Q: What are the target and the starting design?

A: The target is a putative gamma-glutamylcyclotransferase from Hahella, possibly one domain of it: MFSAADSTIVIRTCALSTPLFCYGTLRHPHVMQRLLGWTPEASAARLPGYRCLQVVGKAYPGLWRDRNADCTGYLYHGLTQHDITRLDHYEGDDYVRRYCMVRTPGGGRLIAWVYLYRRPEKLTTRIWRYETFLRDSLVNYLGEL

The binder is a 68-residue minibinder: MLEINSADLTPRQRRLVRKALREELRRLPDSGEGSFELRIHPDGSVDRRYTGNGEEIKAMIRAALRER

Structures and binding changes alike are computed here, not measured in the lab.

Q: How does the binder sit?

A: Its two strands flank the target strand running from Ile9 to Cys14, pairing with it through backbone hydrogen bonds. The first also pairs with target Arg109 and Ile111. Binder helix 1 covers target Ile9 and Ile11, while helix 2 lies against target Tyr99.

Q: Claim: the Leu9Met mutant binds better than the starting design. Agree or disagree?

A: Disagree; they are predicted to be about equal. In this loop, leucine rests against target Ile9 and Arg109. Methionine keeps only Ile9, which suggests that either greasy side chain serves.

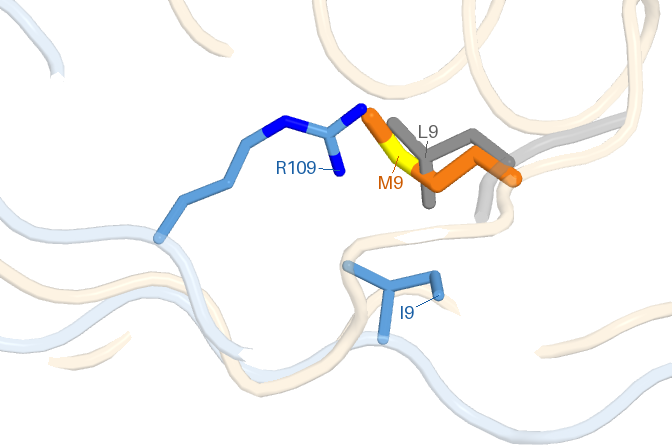
Leu9Met beside target Ile9 and Arg109, with the old side chain gray, the new one orange and target residues blue. In every panel, a dashed line is a polar contact in that particular model; the text goes by what most predictions agree on, which may be fewer bonds.

Q: Does Arg66Ile leave affinity intact?

A: Yes, predicted affinity holds. The helix 2 arginine hydrogen-bonds to the backbone of target Tyr99, whereas isoleucine only grazes target Arg65. That bond seems dispensable.

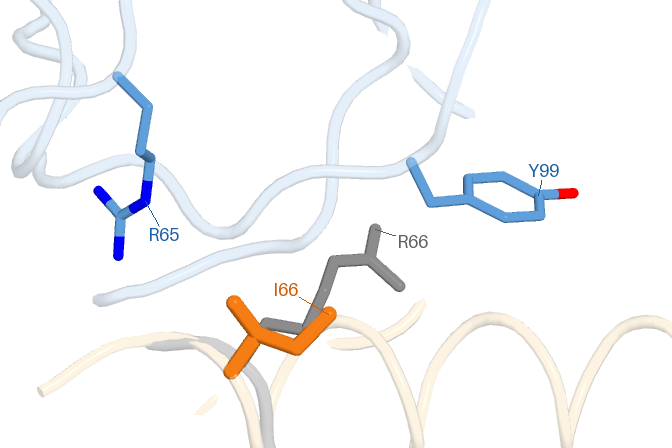
Arg66Ile with target Arg65 and Tyr99.

Q: Does combining Asn5Tyr, Ser6Gly and Glu56Gln lose or gain affinity?

A: Neither, in the prediction. Among these loop positions, Tyr5 trades target Thr8 and Ile9 for Arg12 but keeps its backbone pairing with Val10. Gly6 loses a hydrogen bond to target Arg109, and Gln56 one to target Tyr99. Binder Glu3 also loses its salt bridge to target Arg12. Gains and losses may cancel.

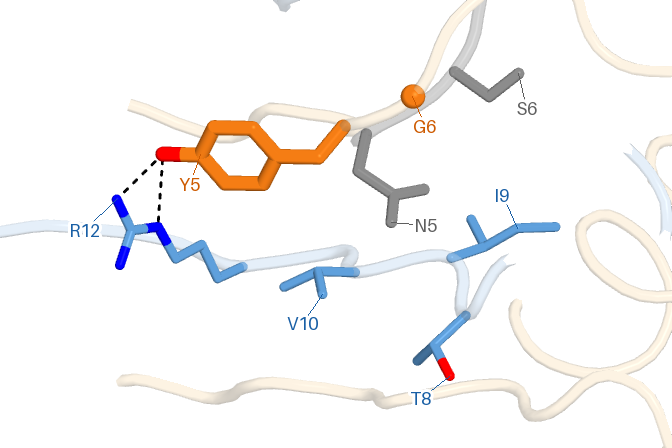
Asn5Tyr and Ser6Gly near target Thr8, Ile9, Val10 and Arg12.

Q: Claim: Thr10Leu improves binding. Agree?

A: Disagree; modelled binding is about the same. Either loop residue merely brushes target Asp6, leaving leucine little to bury.

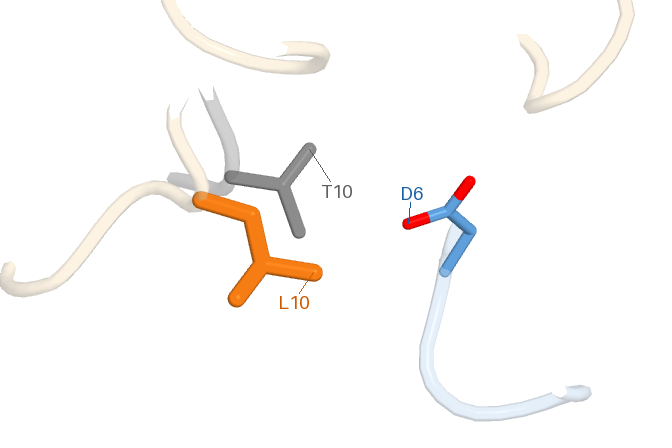
Thr10Leu beside target Asp6.

Q: Does affinity survive Leu21Tyr, Phe36Leu and Ile40Leu together?

A: No, predicted affinity drops. Leu21 in helix 1 and Phe36 in strand 2 both cover target Ile11, and Ile40 pairs with target Ile9. Reshaping this hydrophobic cluster may spoil the fit, but the mutant has no reliable placement and no substitution can be singled out.

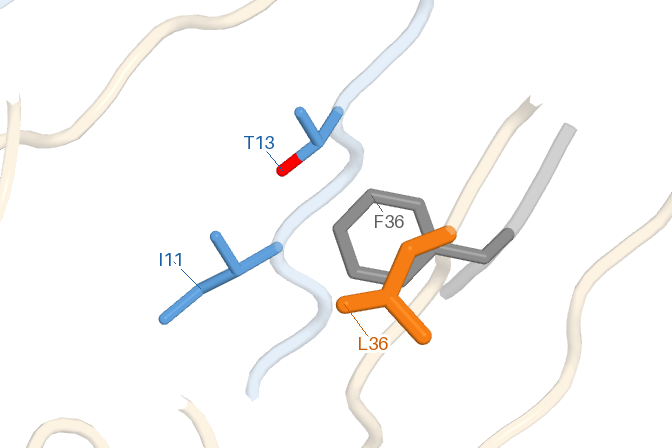
Phe36Leu with target Ile11 and Thr13.

Q: Is Met1Tyr a loss or a gain?

A: A predicted gain, making it the current lead. At the tip of strand 1, methionine touches target Cys14, Leu16 and Pro19. Tyrosine gives up the backbone bond to Leu16 but also reaches target Thr18 and Leu110, so its broad ring probably helps by covering more surface.

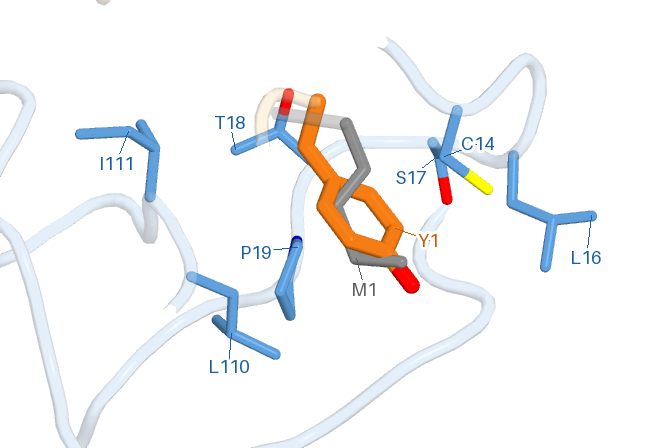
Met1Tyr among target Cys14, Leu16, Thr18, Pro19 and Leu110.

Q: Claim: Glu3Tyr with Ile40Trp and Met60Trp beats the current lead. Agree?

A: Disagree; it is expected to bind worse. Tyrosine cannot reproduce Glu3's salt bridge to target Arg12, and tryptophans may crowd position 40 by target Ile9 and position 60 by target Tyr99 and Ile111. With no dependable model of the complex, these remain guesses.

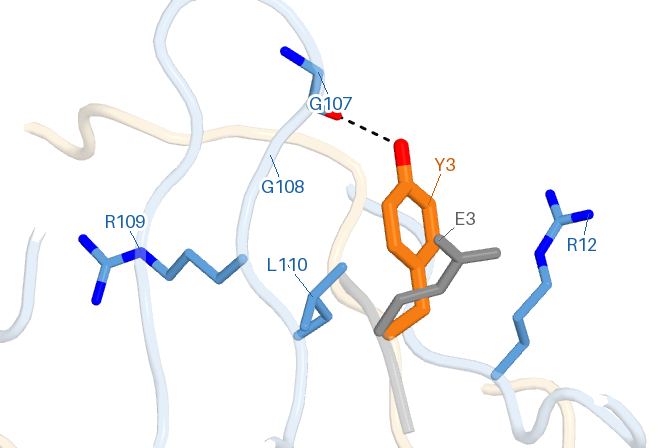
Glu3Tyr near target Arg12, Arg109 and Leu110.

Q: Does Leu2Lys preserve affinity?

A: No, predicted affinity falls sharply, and the binding arrangement becomes uncertain. This strand 1 leucine nestles against target Ile11 and Ile111, where a charged lysine would probably be costly to bury.

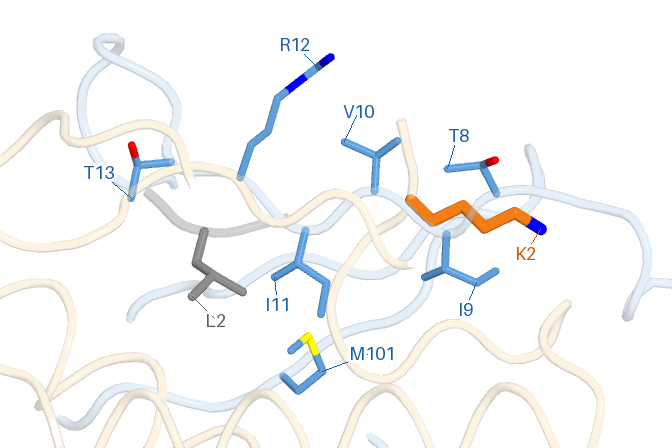
Leu2Lys laid onto the earlier design's pose, near target Ile11, Arg12, Thr13 and Met101.

Q: Which way does affinity move with Tyr1Met, Ala7Lys and Met60Leu?

A: Far down, by prediction, with no convincing pose. The tyrosine ring goes, a long lysine replaces the loop alanine lying against target Gly107 and Gly108, and a branched side chain enters beside target Tyr99 and Ile111. Their effects cannot be separated.

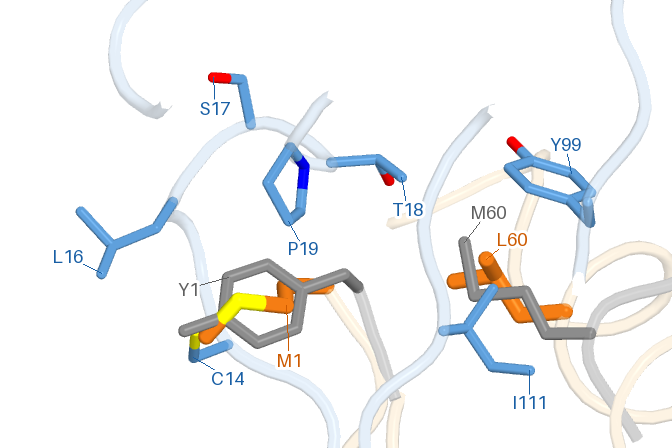
Tyr1Met and Met60Leu with target Cys14, Leu16, Pro19, Tyr99 and Ile111.

Q: Claim: Met60Gln improves on the current lead. Agree?

A: Agree; it is predicted to bind better and becomes the current lead. Glutamine lies against target Tyr99 and Ile111 just as methionine does, and binder Glu3 now packs against target Arg12. A neutral polar tip of similar reach may suit the spot, though the contacts hardly explain the gain.

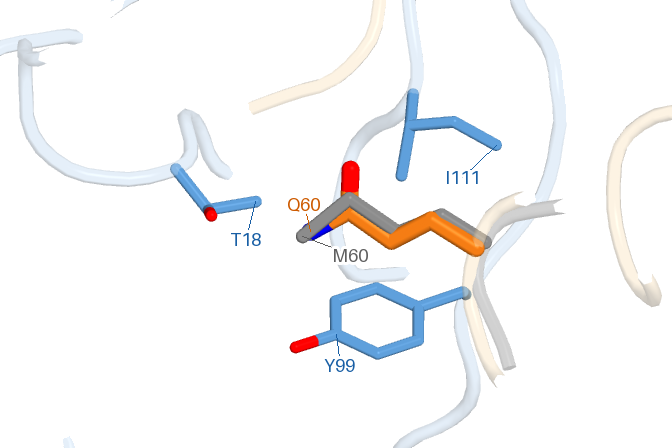
Met60Gln with target Thr18, Tyr99 and Ile111.

Q: Is affinity intact after Asp8Glu, Gln13Ile and Leu38Asn?

A: No, computed affinity plunges, and no trustworthy pose emerges. Asp8 only skims target Gly107, Gln13 rests on target Ile9, and Leu38 both pairs with and covers target Ile11. A polar asparagine in that greasy cluster is a plausible cause, but is not tested alone.

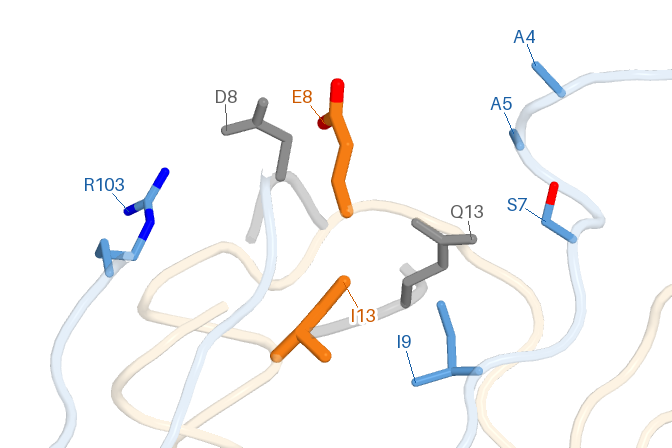
Gln13Ile and Asp8Glu laid onto the earlier design's pose, near target Ser7, Ile9 and Arg103.

Q: Does Tyr1Met by itself lose or gain affinity?

A: It loses predicted affinity. Methionine restores the backbone bond to target Leu16 but no longer packs against that residue, and binder Arg68 comes close to the like-charged target Arg67. In this background, the ring seems to fit better.

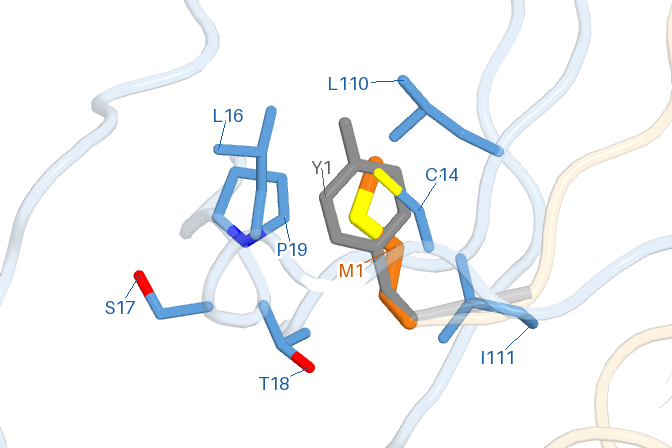
Tyr1Met among target Cys14, Leu16, Thr18, Pro19 and Leu110.

Q: Claim: Leu2Val with Leu9Ile and Ala64Gln makes a better binder. Agree?

A: Disagree; it is predicted to bind far worse, with its position unresolved. Valine may fall short of target Ile11 and Ile111, isoleucine changes the shape against target Ile9, and glutamine adds bulk near target Met101. Any of them could contribute.

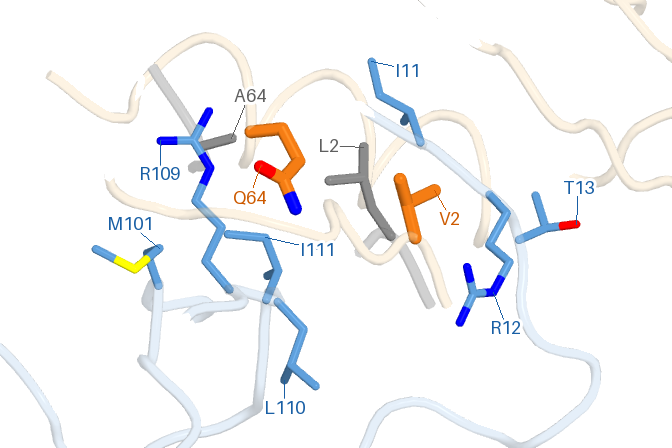
Leu2Val and Ala64Gln near target Ile11, Met101 and Ile111.

Q: Does Gln60Lys leave affinity intact?

A: No, modelled affinity drops steeply, leaving no credible pose. Since methionine and glutamine both fit against target Tyr99 and Ile111, lysine's charge is the likely problem.

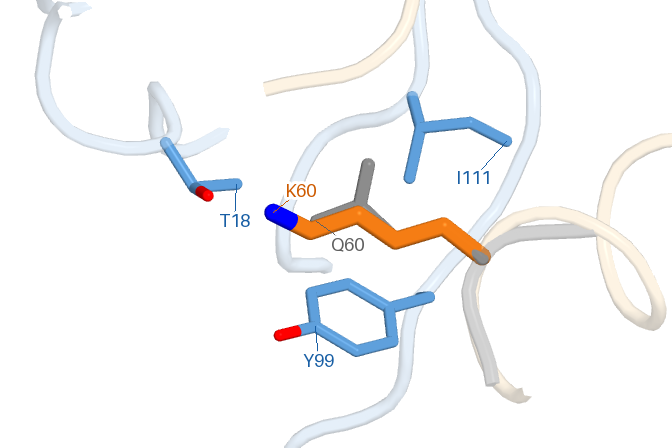
Gln60Lys with target Thr18, Tyr99 and Ile111.

Q: Does Arg39Ile cost affinity or add to it?

A: Neither, as predicted. The strand 2 arginine leans on target Val10, while isoleucine only skirts target Thr8 and Ile9. Binder His41 also loses its hydrogen bond to Thr8, so this edge appears forgiving.

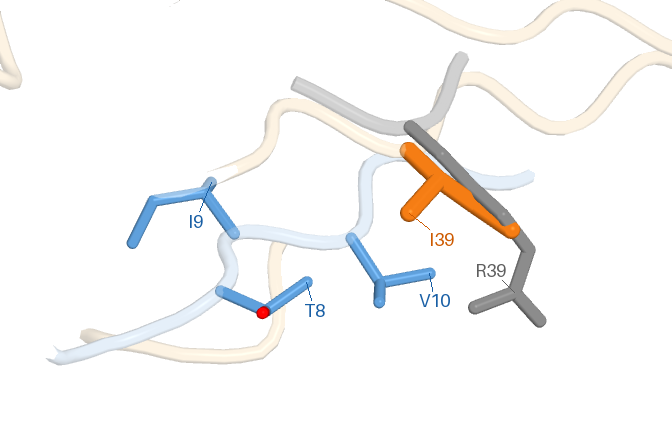
Arg39Ile beside target Thr8, Ile9 and Val10.

Q: Claim: Tyr1Met with Gly34Asn and Ser35Asp outdoes the current lead. Agree?

A: Agree; it is predicted to bind far better and becomes the current lead. In strand 2, Ser35 hardly reaches target Thr13, but Asp35 hydrogen-bonds to it, and binder Leu2 now touches it too. Position 34 has no steady contact before or after. Met1 regains the backbone bond to target Leu16 while covering less surface. Because Tyr1Met alone is unfavorable, the gain presumably comes from the other substitutions or the combination.

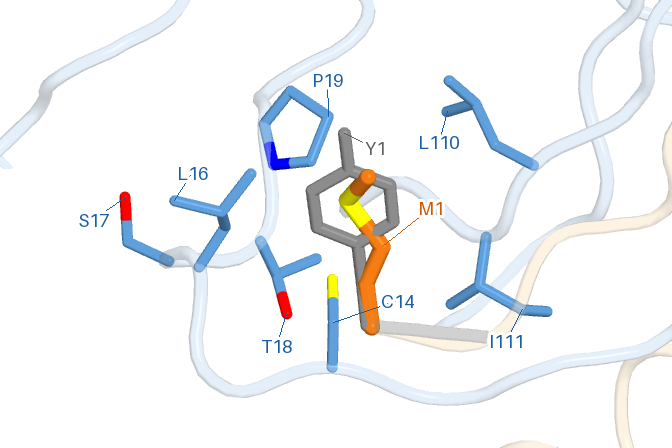
Tyr1Met with target Cys14, Leu16, Thr18, Pro19 and Leu110.

Q: Does affinity hold with Glu33Gln?

A: Yes, predicted affinity is about the same. Neither loop residue makes lasting contact with the target, so the charge probably matters little.

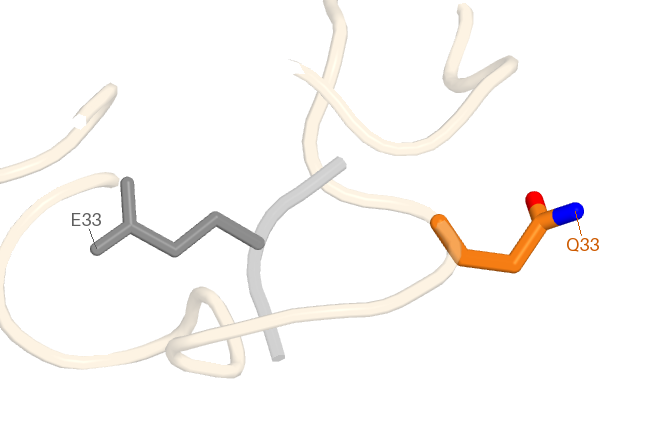
Glu33Gln with the old binder laid onto the new pose and no target residue close enough to draw.

Q: Is Ala64Trp a loss or a gain?

A: A large predicted loss, with no well-defined complex. This helix 2 alanine just reaches target Met101 and Ile111, and the gap is probably too small for tryptophan.

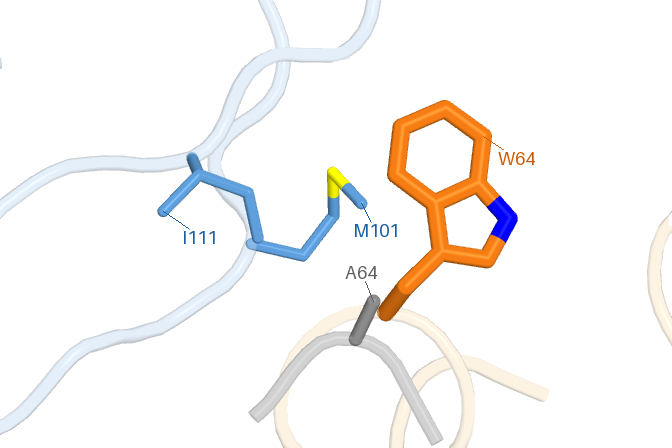
Ala64Trp beside target Met101 and Ile111.

Q: Claim: Asn5Asp with Leu21Ala and Phe36His strengthens binding. Agree?

A: Disagree; predicted binding is far weaker, and the pose is uncertain. Aspartate adds charge where Asn5 hydrogen-bonds to the backbone of target Val10, while alanine and histidine thin the hydrophobic cover on target Ile11. Either could hurt.

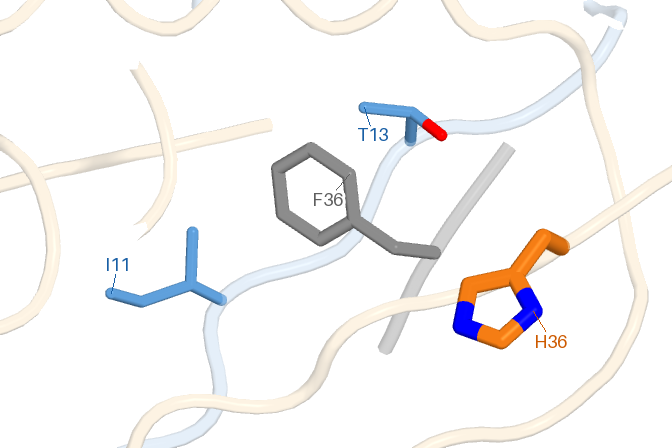
Phe36His laid onto the earlier design's pose, beside target Ile11 and Thr13.

Q: Which design is best overall?

A: The one carrying Gly34Asn, Ser35Asp and Met60Gln, with position 1 back to methionine. It is predicted to bind far better than the start, with a confidently modelled interface: MLEINSADLTPRQRRLVRKALREELRRLPDSGENDFELRIHPDGSVDRRYTGNGEEIKAQIRAALRER

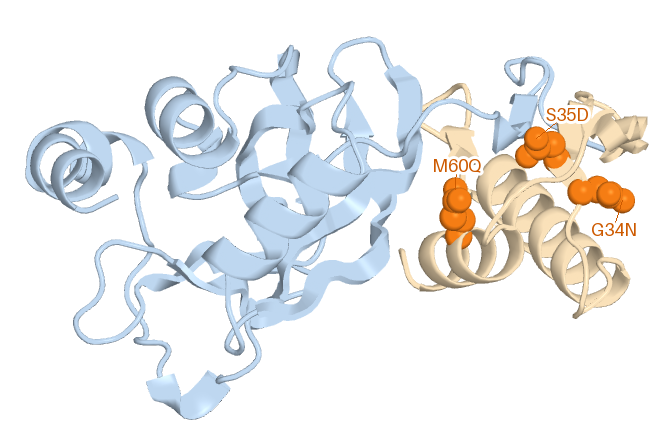
The final complex, with the target pale blue, the binder pale orange and side chains that differ from the start as orange spheres.

Q: What does this target want from a binder?

A: The predictions favor backbone pairing along both sides of the target's Ile9 to Cys14 strand, with hydrophobic cover on target Ile11 from binder Leu2, Ile4, Val17, Leu21, Phe36 and Leu38. Of these, only Leu2 is tested alone. They favor neutral glutamine at binder position 60, against target Tyr99 and Ile111, and a small residue at 64. Binder Asp35, bonding to target Thr13, is favored in company with Asn34 and Met1, although tyrosine does better at position 1 without that pair. Binder positions 9, 10, 33, 39 and 66 tolerate the substitutions tried. The things to avoid are positive charge at binder positions 2 and 60, bulk at 64 and, probably, smaller or polar side chains over target Ile11.